# Nanobody edits against the endodeoxyribonuclease RusA

Target, crossover junction endodeoxyribonuclease RusA: MRPTVRLQLPYPPSVNSYWRANGHRRFISKEGVAFTKEVDLIVKQSGAKSFGENRVAISVMIHPRSKRKFDLDNTLKAILDALMKAGMYNDDSQIDYIEIARGEAVPKGAAVIHLYDFIGEEHGSTK

Starting nanobody (numbered sequentially along the chain): QVQLQESGGGLVQPGGSLRLSCSASGSSIKNYFVGWYRQALGKQRELVANISLGSHANYIDSVKGRFTISRDNAKNMVYLQMNSLKPEDTAVYFCNAEAFKPLSSGGEYDYWGQGTQVTVSS

In silico complex, binder last:
Amino acid sequence: MRPTVRLQLPYPPSVNSYWRANGHRRFISKEGVAFTKEVDLIVKQSGAKSFGENRVAISVMIHPRSKRKFDLDNTLKAILDALMKAGMYNDDSQIDYIEIARGEAVPKGAAVIHLYDFIGEEHGSTK
Amino acid sequence: QVQLQESGGGLVQPGGSLRLSCSASGSSIKNYFVGWYRQALGKQRELVANISLGSHANYIDSVKGRFTISRDNAKNMVYLQMNSLKPEDTAVYFCNAEAFKPLSSGGEYDYWGQGTQVTVSS
């Protein structure tokens, strides 16, 4: 079992601003591309190795830019997609456990991420 | 910002049980990812178990079914129940807490206790 990988990401774009439509196709928006590029740089600078084919768990704390209300789950898609594109794991289907919580507001916001091996129940468990 | 103190170690015969406690002060443990590590003489420190904010627990293969990590946020405590102890479990056990605060808030992002000795000997 490897140590937890801790990453501090910029505040993610919401799911509503992550995608755009062009005809009947959907693309990642300019905001989504910028976020994905920043996450890729953070991952590479961290030196963290990929989880490869392993089962993955993720714990997320979202620090908003202000005390204004926001939907916590609207931030998750961008984070998971960006981490996959940065090579932390190969496919979202490897993620077997997700938890996400709201933290205190900080200037410019942040998402603090812990990635770790998911180790499910041993006895009787089906994969 | 958080201070950790382990307790509950000692000498026990093979097959015995111990309950380790990690008492947190200075900050609420509910905002931390917590792990138990151990270091046997002459070896590197290894992760044994961890517990997420939502109390999802993970264990290394050698302790699965024997050890249980738990948290009591109201008492600011994390526990490691160790059953069916083996001589191979002999080590100093350390509590670790990893913060979810951004680094721009200052301070370190992880904190360690001083450790408690567990000795399993016939």

All complexes described here are computer models, so every binding outcome is a prediction rather than a measurement.

## Mutant 1: F100L + Y109L

F100L + Y109L is predicted to weaken binding relative to the starting design, which remains the template. In CDR3, Phe100 lies against the target's Ser59, Met61, Val112 and His114, and its backbone hydrogen-bonds to His63. Leucine keeps all of these except Ser59, while Leu109 meets target Arg6 as tyrosine did. A new salt bridge from binder Glu98 to Arg6 does not offset the loss, which may reflect poorer coverage by the smaller side chains.

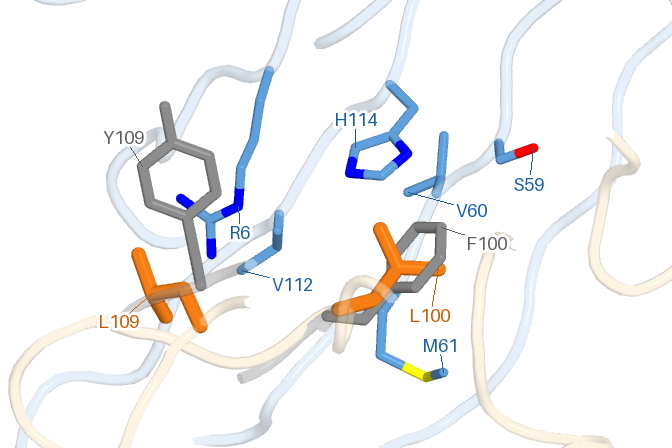
F100L + Y109L near target Arg6, Ser59, Met61, Val112 and His114, with old side chains gray, new ones orange and target residues blue. Here and below, any dashes link polar atoms that lie close in one sampled model; the discussion ignores those that don't recur across predictions.

## Mutant 2: S52I + F100S

With S52I + F100S, predicted binding weakens sharply, and the mutant cannot be placed reliably on the target. Isoleucine lacks the hydroxyl with which CDR2's Ser52 hydrogen-bonds to target Glu99, and serine at 100 has little nonpolar surface to offer Met61 and Val112. Either loss could be responsible.

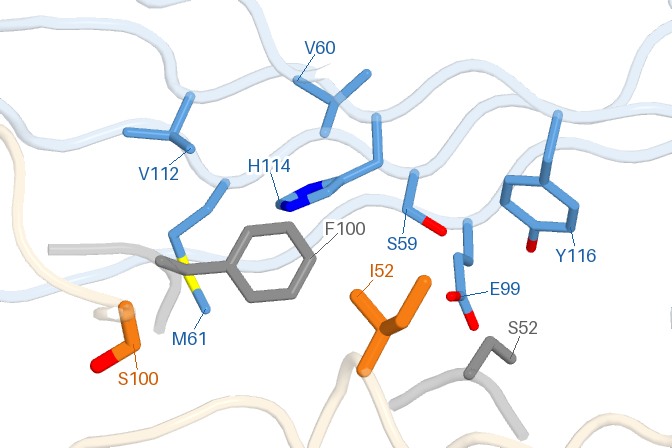
S52I + F100S with target Ser59, Met61, Glu99, Val112 and His114.

## Mutant 3: L53E

L53E is predicted to weaken binding and leaves the binding mode uncertain. In the template, CDR2's Leu53 hydrogen-bonds through its backbone to target Glu99. Glutamate could make the same bond, but it brings a negative charge close to that acidic residue, so repulsion is a plausible cause.

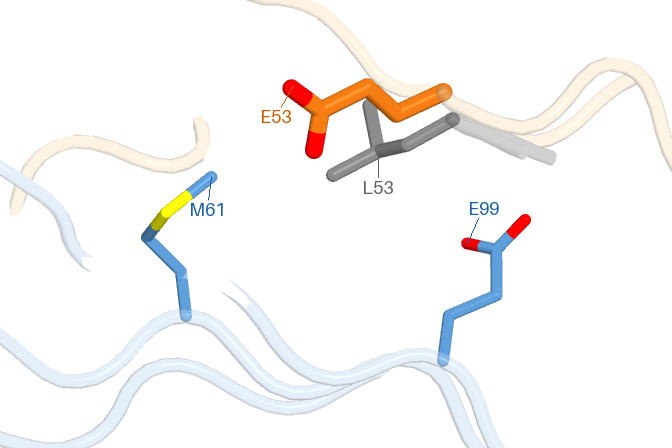
L53E beside target Met61 and Glu99.

## Mutant 4: A57S + P102A

Weaker binding is predicted for A57S + P102A, with no dependable model of the complex. Ala57 in CDR2 has no consistent target contact, whereas CDR3's Pro102 nestles against target His63, Val106, Ala110 and Val112. Losing the proline's packing and backbone rigidity is the likelier cause, although the edits are not tested separately.

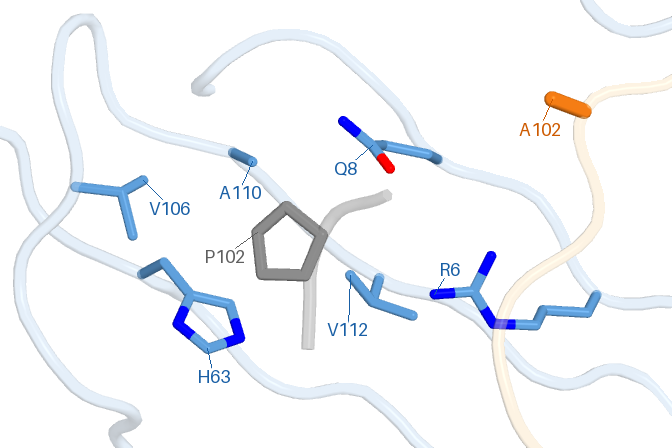
P102A, overlaid on the template's pose, with target His63, Val106, Ala110 and Val112.

## Mutant 5: S52F + G54D

S52F + G54D is predicted to weaken binding greatly, and its position on the target is unresolved. Binder Ser52 and the backbone of Gly54 both hydrogen-bond to target Glu99. Phenylalanine replaces the hydroxyl with bulk, and aspartate adds a like charge nearby, so both may disturb this CDR2 anchor.

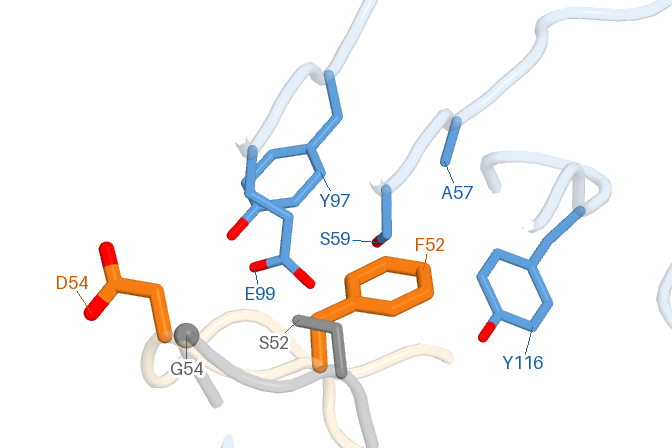
S52F + G54D near target Tyr97, Glu99 and Tyr116.

## Mutant 6: Y109H

Y109H is predicted to strengthen binding, and this mutant becomes the template. Histidine rests against target Arg6, as tyrosine did. Elsewhere, binder Phe33 gains contact with target Thr4, and binder Glu98 loses its hydrogen bond to His114. The smaller ring may let the nanobody settle differently, but the contacts do not clearly explain the gain.

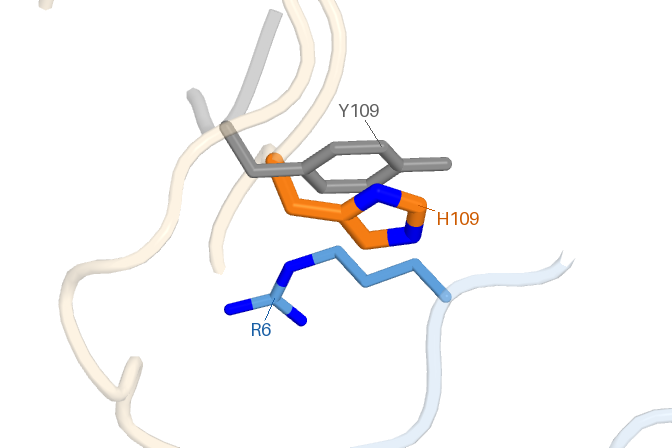
Y109H beside target Arg6.

## Mutant 7: N58Y + F100M

Against the new template, N58Y + F100M weakens predicted binding. At CDR2 position 58, tyrosine trades asparagine's hydrogen bond to the target's Ile119 backbone for one to the Arg2 backbone and also touches Asp117. Met100 keeps phenylalanine's contacts and adds target Val60.

Binder His56 reaches target Tyr116, and binder Glu98 forms a salt bridge with Arg6. However, the nanobody's Phe33 and Leu47 lose target Thr4 and Met1, respectively, and its Ala99 loses a backbone hydrogen bond to Arg6. The new contacts may thus come at the cost of the overall fit.

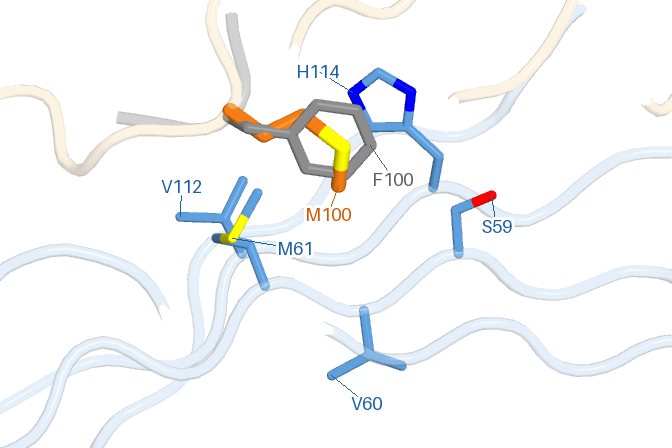
F100M with target Ser59, Val60, Met61, Val112 and His114.

## Mutant 8: A99S

A99S leaves predicted binding essentially unchanged and is not retained. This CDR3 residue keeps its backbone hydrogen bond to target Arg6 and adds one to His114. Because it acts through the main chain, either small side chain appears adequate.

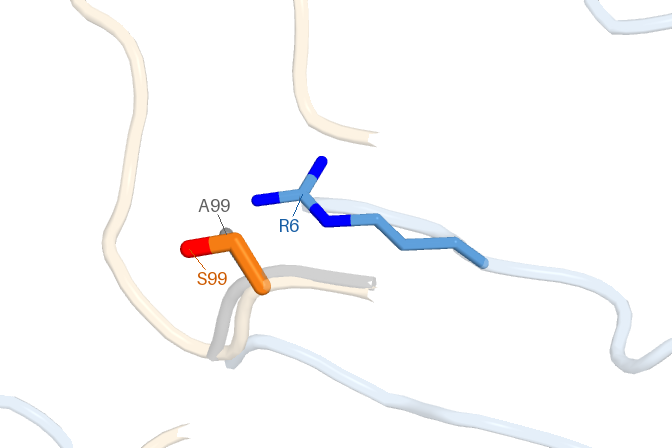
A99S beside target Arg6.

## Mutant 9: H56F + L103V

H56F + L103V is predicted to strengthen binding substantially, and both edits join Y109H in the template. In CDR2, His56 lies against target Tyr97 and Phe118, and phenylalanine extends this contact to Tyr116. In CDR3, Val103 preserves leucine's backbone hydrogen bond to target Gln8. A nonpolar ring should suit the aromatic cluster better than histidine does, though the valine may also contribute.

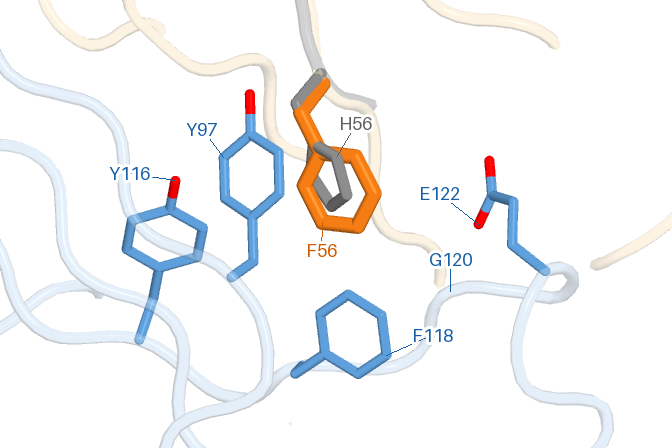
H56F among target Tyr97, Tyr116 and Phe118.

## Mutant 10: F33P + K101F

For F33P + K101F, predicted binding is much weaker and no reliable arrangement emerges. The template's Phe33, in CDR1, covers target Thr4, His114 and Tyr116. Proline removes that aromatic surface and may distort the backbone. Lys101 in CDR3 bonds to target Arg6 through its main chain, which phenylalanine could also do, so suspicion falls mainly on the proline.

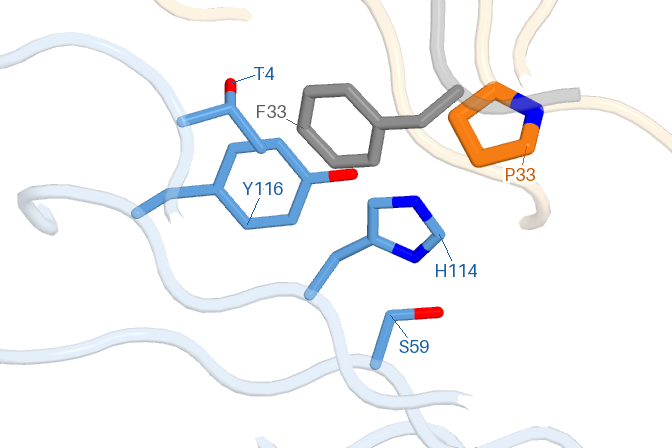
F33P with target Thr4, His114 and Tyr116.

## Mutant 11: L53H + A99E

L53H + A99E is predicted to weaken binding. Like the template's leucine, His53 touches target Met61 and hydrogen-bonds through its backbone to target Glu99. The glutamate at binder position 99 keeps the backbone bond to Arg6 but loses the one that alanine makes to His114 in this template. Its bulk may shift CDR3, or polar histidine may suit Met61 less well than leucine.

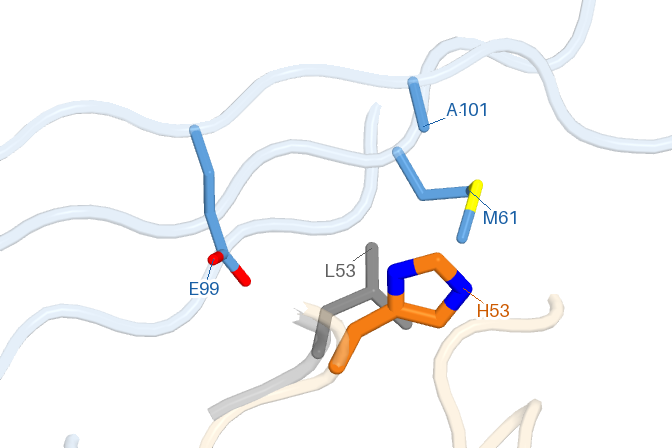
L53H near target Met61, Glu99 and Ala101.

## Mutant 12: G54F

Predicted binding holds about level with G54F, so the template keeps glycine. Phe54 maintains the backbone hydrogen bond to target Glu99 and adds packing against that residue and target Ala101. The position evidently has room for a large side chain, but filling it brings no clear benefit.

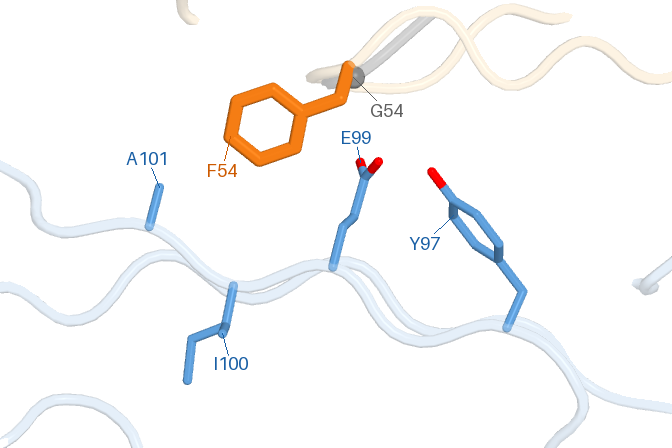
G54F against target Glu99 and Ala101.

## Mutant 13: F33L + F56H

F33L + F56H is predicted to weaken binding markedly. Leu33 still reaches target Thr4, His114 and Tyr116, but the restored His56 touches only Tyr97, losing Tyr116 and Phe118. Together with mutant 9, this suggests that phenylalanine at 56 matters, although a looser fit of leucine at 33 could share the blame.

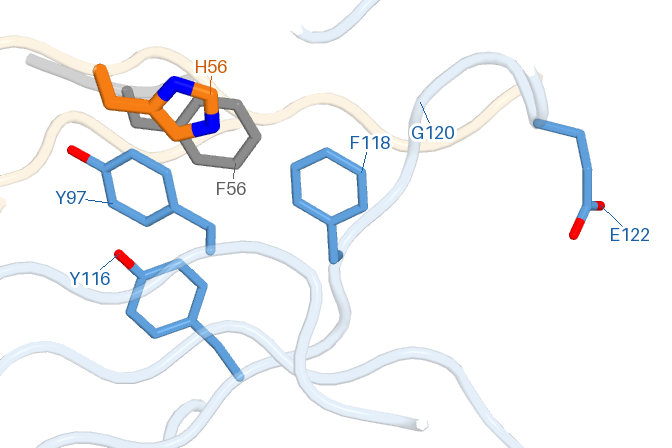
F56H among target Tyr97, Tyr116 and Phe118.

## Mutant 14: N58S

On its own, N58S weakens predicted binding. The template's Asn58 contacts target Met1 and hydrogen-bonds to the Ile119 backbone, whereas serine only grazes Tyr116 and Asp117. Binder Asn50 gains a hydrogen bond to target Thr4, but binder Ala99 loses its bond to His114. Serine is probably too short to reach the target loop.

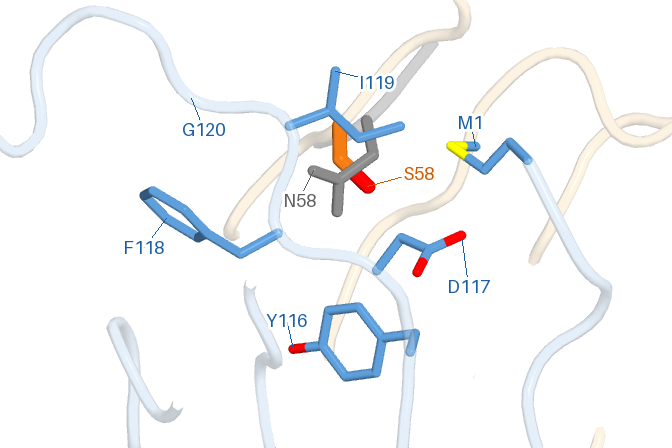
N58S near target Met1, Tyr116, Asp117 and Ile119.

## Mutant 15: N58Q + K101E

Stronger binding is predicted for N58Q + K101E, and both edits enter the template. Gln58 gives up target Met1 but hydrogen-bonds to the backbones of Asp117 and Ile119 and lies against Ile119. Glu101 keeps lysine's backbone bond to target Arg6, and binder Glu98 gains contact with Thr4. The longer amide may reach the target backbone more easily, and the charge reversal may suit Arg6, although no salt bridge appears. Neither edit can be credited alone.

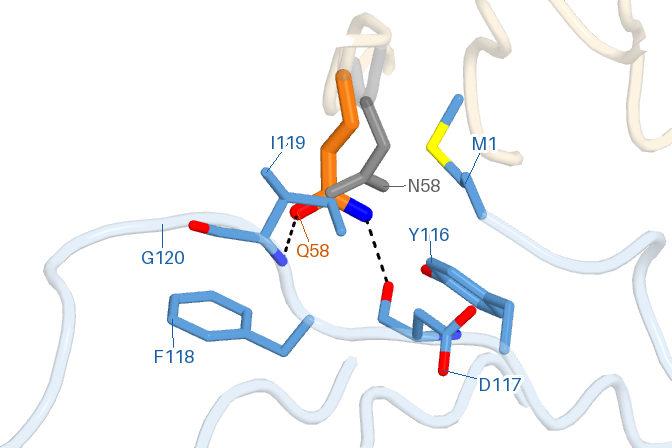
N58Q near target Met1, Asp117 and Ile119.

## Mutant 16: P102L + H109Q

P102L + H109Q is predicted to weaken binding and is not adopted. Leu102 retains proline's contacts with target Gln8, His63, Val106 and Ala110 but loses Val112. Gln109 stays against target Arg6 and adds a hydrogen bond to it. As in mutant 4, replacing the proline may cost fit and rigidity, though losing the ring at 109 could also matter.

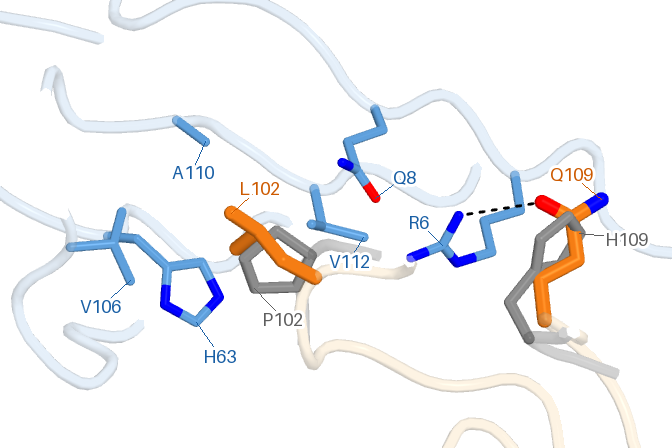
P102L + H109Q with target Arg6, Gln8, His63, Val106, Ala110 and Val112.

## Final design

The best design is mutant 15, which carries H56F + N58Q + K101E + L103V + Y109H. It is predicted to bind far more strongly than the starting nanobody, and its interface is modeled with confidence.

Final sequence: QVQLQESGGGLVQPGGSLRLSCSASGSSIKNYFVGWYRQALGKQRELVANISLGSFAQYIDSVKGRFTISRDNAKNMVYLQMNSLKPEDTAVYFCNAEAFEPVSSGGEHDYWGQGTQVTVSS

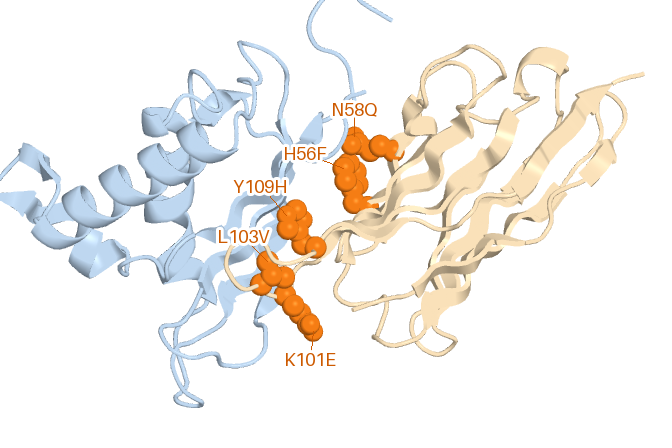
The final complex, with the target pale blue, the nanobody pale orange and side chains that differ from the start as orange spheres.

## What the predictions favor

The predictions favor nonpolar rings against the target's exposed strands: binder Phe56 on Tyr97, Tyr116 and Phe118; Phe33 on Thr4, His114 and Tyr116; Phe100 on Ser59, Met61 and His114; and Pro102 beside His63, Val106, Ala110 and Val112. Every mutant that replaces one of these fares worse, though always with a second edit present.

Around target Glu99, they favor a small hydroxyl at binder position 52, leucine at 53 and intact backbone hydrogen bonds from 53 and 54. Position 54 tolerates bulk, but acidic residues in this turn are best avoided. Position 58 does best with an amide that reaches the backbone of target Ile119, and serine appears too short.

Binder positions 99, 101 and 103 hold target Arg6 and Gln8 through the main chain. A small residue suits 99, while Glu101 and Val103 each arrive as part of a favorable pair. Histidine is preferred to tyrosine at 109, beside Arg6. Extra contacts are not worth pursuing for their own sake, since several mutants gain them with no predicted improvement in binding.